The target is an Hpt domain-containing protein from Vibrio, possibly just one domain of it. The site is mostly helical, with a short stretch of loop, and the binder is a nanobody.

Target sequence: MINVIELELYEPLLDEKVLKRLIKDTDIETVELAIDSYLKESMTRLERIHLAFGNNDIDTLELELHTLGNIALTFGNKRLARIVMDTENCLRIENNLEAQKRLRALPSVAQKSFNTLIQMRCNNFI

Starting nanobody: QLQLQESGPGLVKPSETLSLTCTVSGGSANISNSILGWIRQPPGKGLEWIGHINNLRSTFYEPSLENRVTISVDTSKNQFSLKLSSVTAADTAVYYCARINLEDSTAHRGQGTLVTVSS

In silico complex, binder last:
């Protein structure tokens, strides 16, 4: 059984410890604003990924996936980070079948990931 | 010991442009792989997001400010800036710069600088 997507599903949608560290480094109000900025930017980035995938624009795909992976880790969306980083690696090694499989799954994982942050109001961290 | 320091005029006349610079120094001061942002706190109110510039140099601005705001980066100086044009008294606030360092997944906010818009 070679199902790398199943391994990616073991990562949590949200690691709350990461958010608590961001709050400790700054404050709750700053983190709430940063989350809103992350969600807005990431929704735009996902649209660029979708278009680049449809246009077979590999350079744009690699760049946008790399960036999404890094910032998703920063906000605790670890499953999203894992799937986009693995997708980027698949593209880099020219494993197009596994890259396409992950790119087709990406919208669902991203929506679930972003919903954890939307539903978790930063005010409830107290 | 990373530091973010806001600098610029504390007093700006109505209709003019508010201009602030944030200088990043110390530890992981290389800002090329960072999300760099500006927020403000008007007197008696909570924090308000102004905008940010990402590591790919795309900008995202608060819609109500979008036509008046410019955020820019000078990576050679480890600086980024805010320009807010056509200011009014409503733009009086403490302005903070902030950074998310994508290299180590850390966040920092400056101490803030008061800008007063007054005749």
């Amino acid at each position: 059984m070679i199902n790398v997507i199943e391994l990616e599903l073991y990562e949590p949608l949200l690691d709350e410890k990461v958010l608590k560290r961001l709050i400790k480094d700054t404050d709750i109000e700053t983190v709430e604003l940063a989350i809103d900025s992350y969600l807005k930017e990431s929704m735009t980035r996902l649209e660029r990924i979708h278009l680049a995938f449809g246009n077979n624009d590999i350079d744009t795909l690699e760049l946008e996936l790399h960036t999404l992976g890094n910032i998703a880790l920063t906000f605790g969306n670890k499953r999203l980070a894992r799937i986009v980083m693995d997708t980027e690696n698949c593209l880099r090694i020219e494993n197009n079948l596994e890259a396409q499989k992950r790119l087709r799954a990406l919208p669902s994982v991203a929506q679930k990931s972003f919903n954890t942050l939307i539903q978790m109001r930063c005010n409830n961290f107290i | 010991q990373l530091q973010l320091q806001e600098s610029g005029p504390g007093l700006v006349k109505p209709s003019e442009t508010l201009s602030l610079t944030c200088t990043v120094s110390g530890g992981s001061a290389n800002i090329s792989n960072s999300i760099l942002g500006w927020i403000r706190q008007p007197p008696g109110k909570g924090l308000e997001w102004i905008g940010h510039i990402n590591n790919l140099r795309s900008t995202f601005y608060e819609p109500s400010l979008e036509n008046r705001v410019t955020i820019s980066v000078d990576t050679s100086k480890n600086q980024f800036s805010l320009k807010l044009s056509s200011v009014t008294a409503a733009d009086t606030a403490v302005y903070y710069c902030a950074r998310i360092n994508l290299e180590d997944s850390t966040a920092h906010r400056g101490q803030g600088t008061l800008v007063t818009v007054s005749s």

Numbering runs sequentially along each chain, not by an antibody scheme. All structures and effects here are computed rather than measured, and may not reflect real binding.

## A107M

Q: How does A107M, in CDR3, change predicted binding?

A: It greatly boosts predicted binding, and this mutant becomes the current lead. Alanine only grazes target L22, D25 and T26, whereas methionine rests against target L22, V31 and A34. Its long, flexible side chain probably fills hydrophobic space that a methyl group leaves empty.

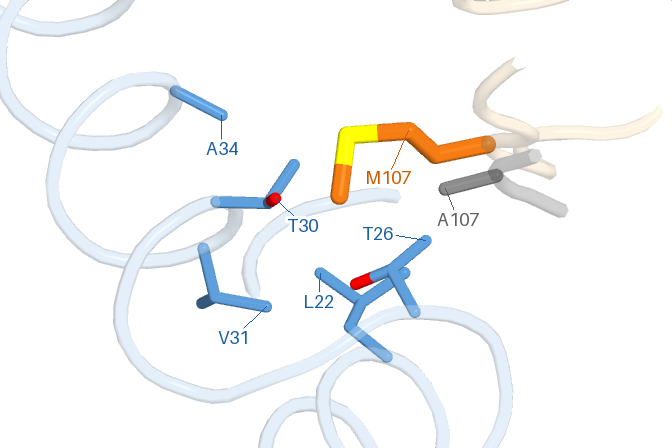
A107M near target L22, V31 and A34, with the old side chain gray, the new one orange and target residues blue. Here and below, any dashes link polar atoms that lie close in one sampled model; the text counts only contacts that most of the models share.

## N54R

Q: Is N54R, in CDR2, a neutral change?

A: No, it is predicted to be highly detrimental. Asparagine hydrogen-bonds to target E41, while the arginine mutant cannot be placed reliably. Arginine might seem suited to E41, but its charge may be repelled by nearby target R45 and R48.

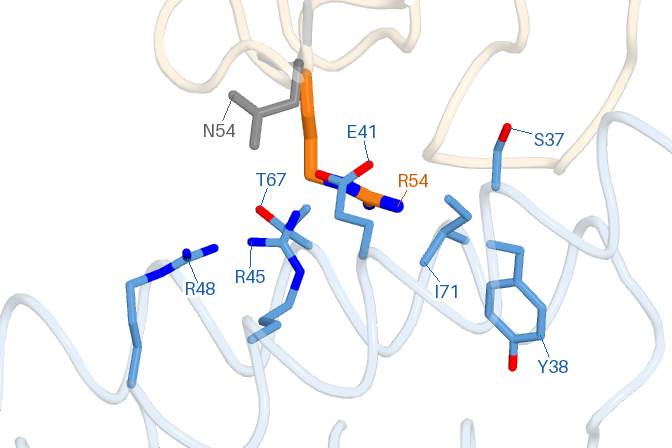
N54R overlaid on the earlier pose, near target E41, R45 and R48.

## F60Y and L102V

Q: Is the F60Y, L102V mutant worse at binding than the current lead?

A: Yes, it is predicted to be worse. In CDR2, tyrosine keeps phenylalanine's contact with target E41 and adds K40. In CDR3, leucine lies against target N70 and I71, with a backbone hydrogen bond to N70, but valine merely brushes target T74. Binder I35 and L47 also lose contacts. Neither mutation can be singled out.

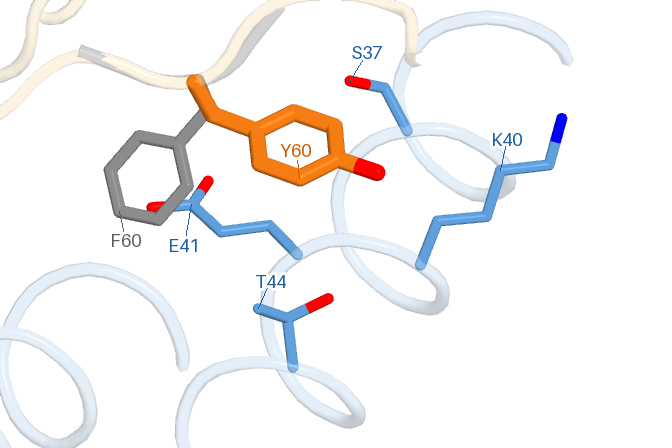
F60Y near target K40 and E41, with the old binder overlaid on the new pose.

## N55E and L102D

Q: How do N55E and L102D rate as modifications?

A: Very harmful, by prediction. Binder N55, in CDR2, hydrogen-bonds to target T67, and binder L102 covers target N70 and I71. With both replaced, no dependable pose emerges. Burying either new carboxylate could be costly, though their effects are not separated.

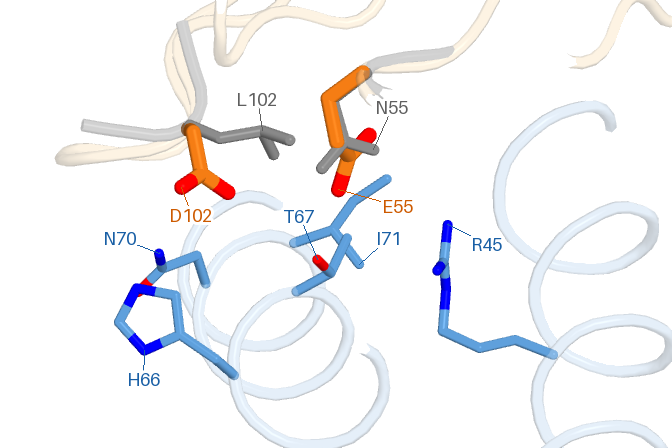
N55E and L102D overlaid on the earlier pose, near target T67, N70 and I71.

## N54L and T106K

Q: Do N54L and T106K improve complementarity at the interface?

A: No, modelled binding is about the same, and neither is kept. Binder position 54 trades a hydrogen bond to target E41 for packing against target I71. In CDR3, lysine skims target R21 as threonine does, and also D25. Binder E62 gains a salt bridge to target K40, while binder I35, N55 and L56 lose contacts, so gains and losses may cancel.

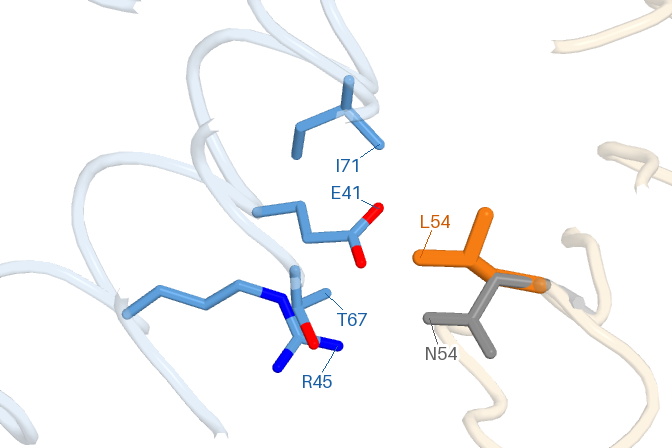
N54L near target E41 and I71, with the old binder overlaid on the new pose.

## F60R

Q: What does F60R do to binding?

A: It severely erodes predicted binding. Phenylalanine lies against target E41, and with arginine the complex has no trustworthy arrangement. Despite the chance of a salt bridge, losing the ring and placing a positive charge beside target K40 may cost more.

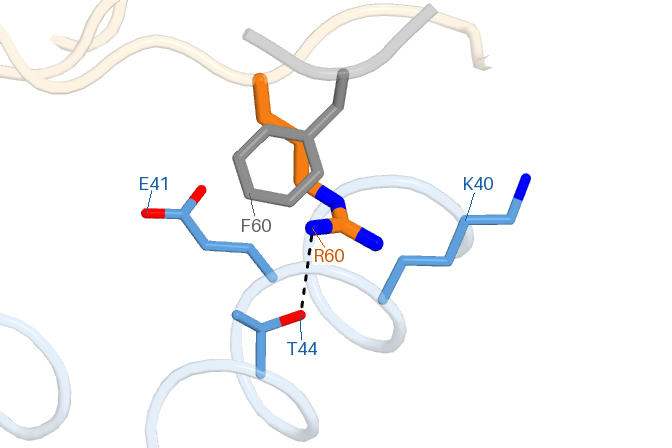
F60R near target K40, E41 and T44.

## L102S

Q: Is L102S neutral as far as binding goes?

A: Yes, it is predicted to be neutral, and leucine stays. Serine gives up leucine's contacts with target N70 and I71 and hardly reaches target T74. New contacts, including a hydrogen bond from binder S58 to target R45, may compensate. A large side chain seems dispensable here.

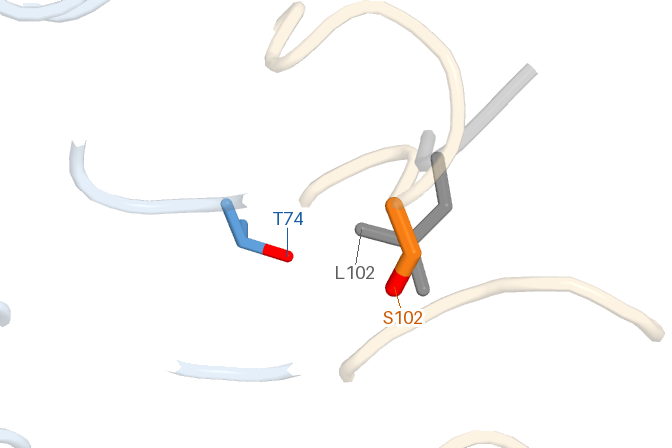
L102S near target T74, with the old binder overlaid on the new pose.

## F60R and S105Y

Q: Is the F60R, S105Y mutant worse than the current lead?

A: Yes, its predicted binding is far worse. Binder S105, in CDR3, sits against target L73 and T74 and hydrogen-bonds to T74 and the N70 backbone. The mutant finds no reliable placement. Tyrosine may be too bulky, but F60R alone is similarly damaging, so the effect of S105Y is unknown.

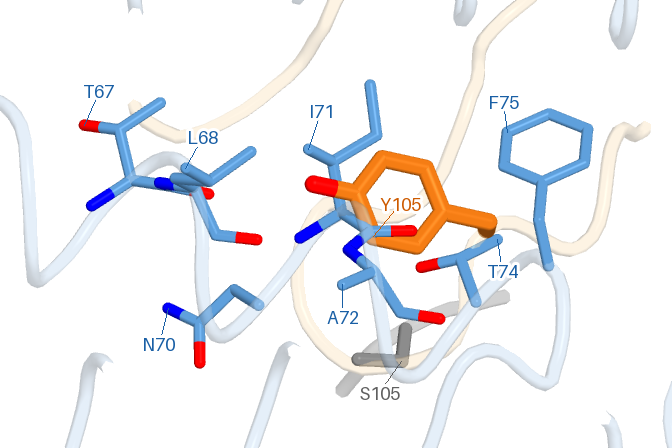
S105Y overlaid on the earlier pose, near target N70, I71 and T74.

## N54W and L102M

Q: How do N54W and L102M rate together?

A: Beneficial, by prediction, and both join A107M in the current lead. Tryptophan gives up asparagine's hydrogen bond to target E41 and lies against target T67 and N70. Methionine still touches target N70, but loses leucine's backbone hydrogen bond and its contact with target I71.

Elsewhere, binder E62 forms a salt bridge with target K40, and binder D104 and S105 gain backbone hydrogen bonds to target R21 and L22, respectively. The benefit may come from this wider resettling, and cannot be assigned to either mutation.

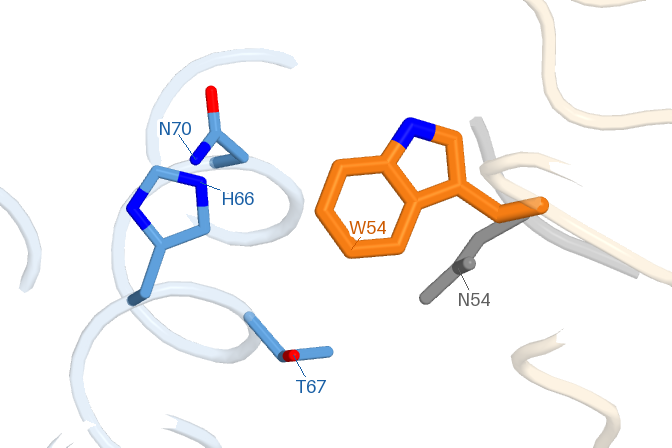
N54W near target T67 and N70, with the old binder overlaid on the new pose.

## W54N and N55P

Q: Do W54N and N55P improve the fit to the target?

A: No, computed binding is essentially unchanged, so the current lead stands. Asparagine regains its hydrogen bond to target E41, perhaps offsetting the loss of tryptophan's contacts with target T67 and N70. Binder position 55 makes no lasting contact as either asparagine or proline.

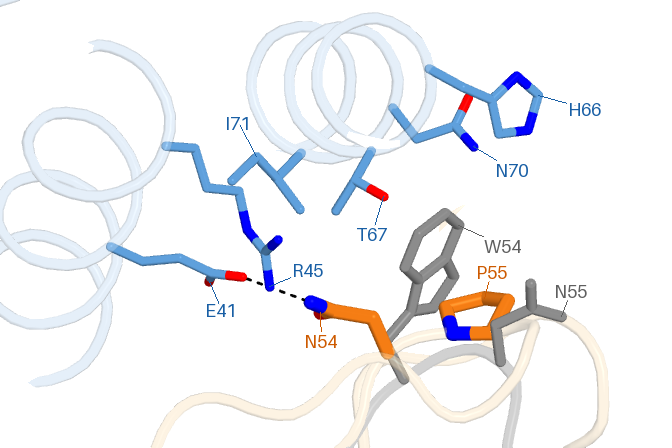
W54N and N55P near target E41, T67 and N70.

## N101R and T106V

Q: How do the CDR3 mutations N101R and T106V change binding?

A: They leave predicted binding much as it is, and neither is kept. Binder position 101 has no stable contact before or after. Valine, like threonine, only brushes target R21, and it also skims D25. Both positions seem peripheral to the interface.

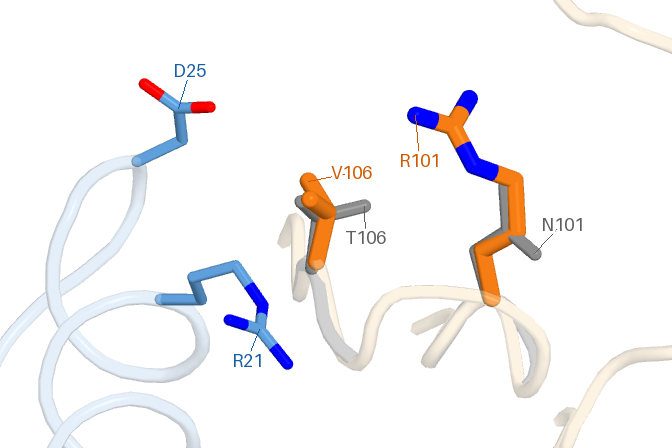
N101R and T106V, shown with target R21 and D25.

## I100Y and M107F

Q: Is I100Y with M107F a neutral change?

A: No, it is expected to be strongly detrimental. In CDR3, I100 meets target F75, and binder M107 now nestles among target L22, T26, T30, V31 and A34. The mutant yields no credible pose. Either rigid ring may crowd a space suited to an aliphatic chain.

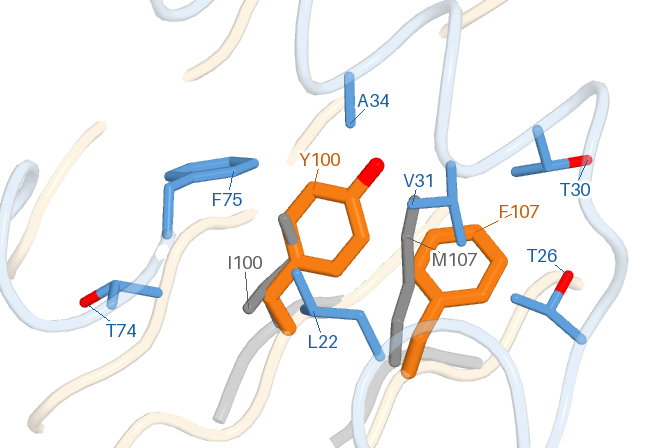
I100Y and M107F overlaid on the earlier pose, near target L22, V31, A34 and F75.

## F60R and S105E

Q: Does the F60R, S105E mutant bind less well than the current lead?

A: Yes, far less well in the prediction. Binder F60 rests on target K40 and E41, while binder S105 hydrogen-bonds to the backbones of target L22 and T74. The mutant's placement is too uncertain to read. Glutamate may fit poorly, but F60R could account for the whole loss.

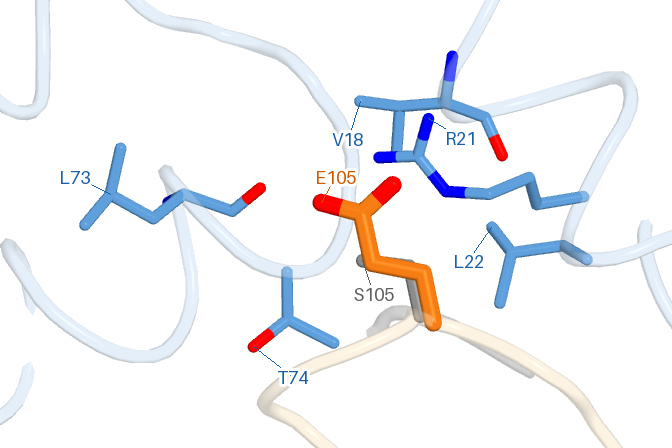
S105E overlaid on the earlier pose, near target R21, L22 and T74.

## W54D and M107S

Q: How do W54D and M107S rate as modifications?

A: They are predicted to be very harmful. Aspartate scarcely reaches target T67, where tryptophan covers T67 and N70. Serine makes a backbone hydrogen bond to target D25 but abandons methionine's packing around target L22, V31 and A34. Lost packing at either position, or both, is the likely cause.

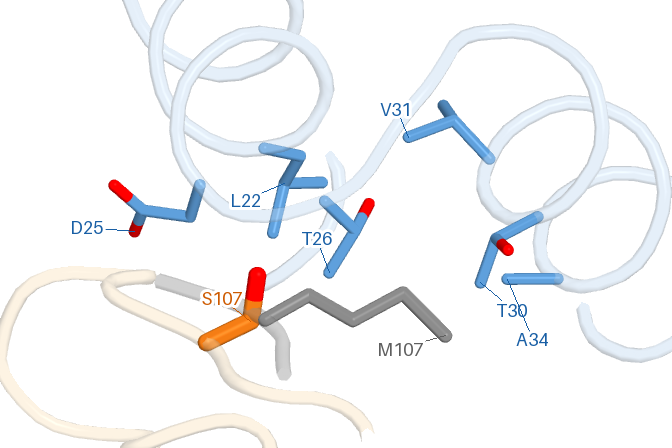
M107S near target L22, D25, V31 and A34.

## F60Y and I100L

Q: Do F60Y and I100L improve complementarity?

A: No, modelled binding worsens sharply. Tyrosine keeps phenylalanine's contacts with target K40 and E41, and leucine keeps isoleucine's with target F75 while adding T74. Binder M102 loses its packing against target N70, but these modest changes do not explain so large a drop.

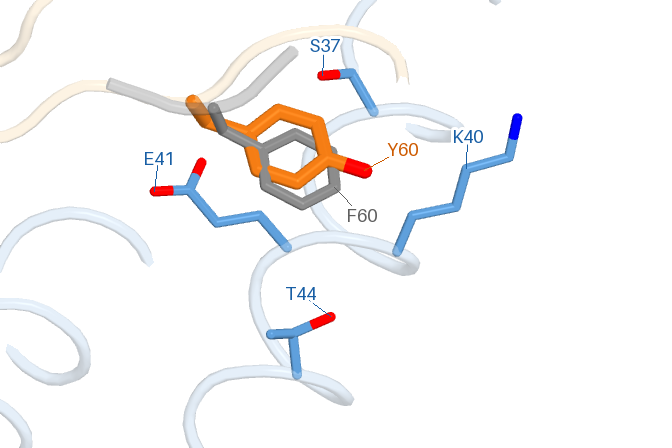
F60Y near target S37, K40, E41 and T44.

## S28G and W54L

Q: What do S28G and W54L do to binding?

A: They boost predicted binding, and both enter the current lead. Leucine settles against target I71, a hydrophobic partner, in place of tryptophan's polar partners T67 and N70. Binder position 28, in CDR1, has no lasting contact either way, though glycine could alter the loop's flexibility. The hydrophobic match may help, but N54L with T106K is neutral in the earlier background, so leucine cannot take sole credit.

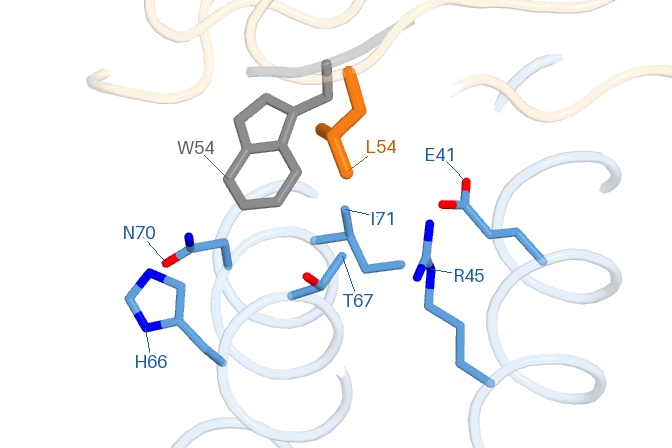
W54L near target T67, N70 and I71.

## L54N and M107I

Q: Is L54N with M107I a neutral change?

A: No, it is predicted to be detrimental, and neither is kept. Asparagine loses leucine's contact with target I71 and only grazes target T67. Isoleucine retains target L22 and T26 but not T30, V31 or A34, probably because it is shorter than methionine. Either loss could contribute.

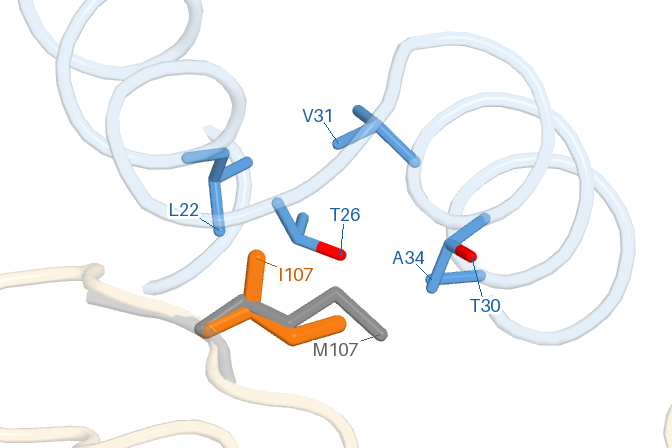
M107I near target L22, T26, T30, V31 and A34.

## What the predictions favor

The best design overall carries S28G, N54L, L102M and A107M. It is predicted to bind far better than the starting nanobody, and its interface is modelled with confidence.

Final nanobody: QLQLQESGPGLVKPSETLSLTCTVSGGGANISNSILGWIRQPPGKGLEWIGHILNLRSTFYEPSLENRVTISVDTSKNQFSLKLSSVTAADTAVYYCARINMEDSTMHRGQGTLVTVSS

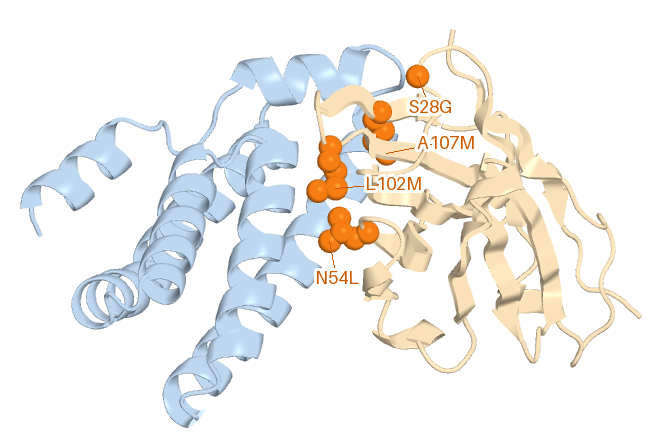
The whole final complex, with the target pale blue, the binder pale orange and side chains that differ from the start as orange spheres.

Most clearly, the predictions favor a long, flexible, hydrophobic side chain at binder position 107, reaching target L22, V31 and A34. Methionine alone gives a large gain over alanine, while serine, isoleucine and phenylalanine each fare worse than methionine alongside a second mutation.

They also favor keeping binder F60 against target K40 and E41, and binder I100 against target F75, although position 100 changes only in pairs. At binder position 54, uncharged side chains are tolerated, with leucine on target I71 in the best combination. Binder position 102 accepts leucine, serine or methionine.

Polar contacts surround this packing. Binder S105 hydrogen-bonds to the target backbone, binder W49, H52 and S58 hydrogen-bond to target S37, E41 and R45, and binder E62 and R109 form salt bridges with target K40 and D27. Their individual contributions remain untested.

The predictions argue most directly against arginine at binder position 54 or 60. With less certainty, because the mutations come in pairs, they also disfavor tyrosine at 60, aromatic rings at 100 and 107, and acidic side chains at 54, 55 and 102.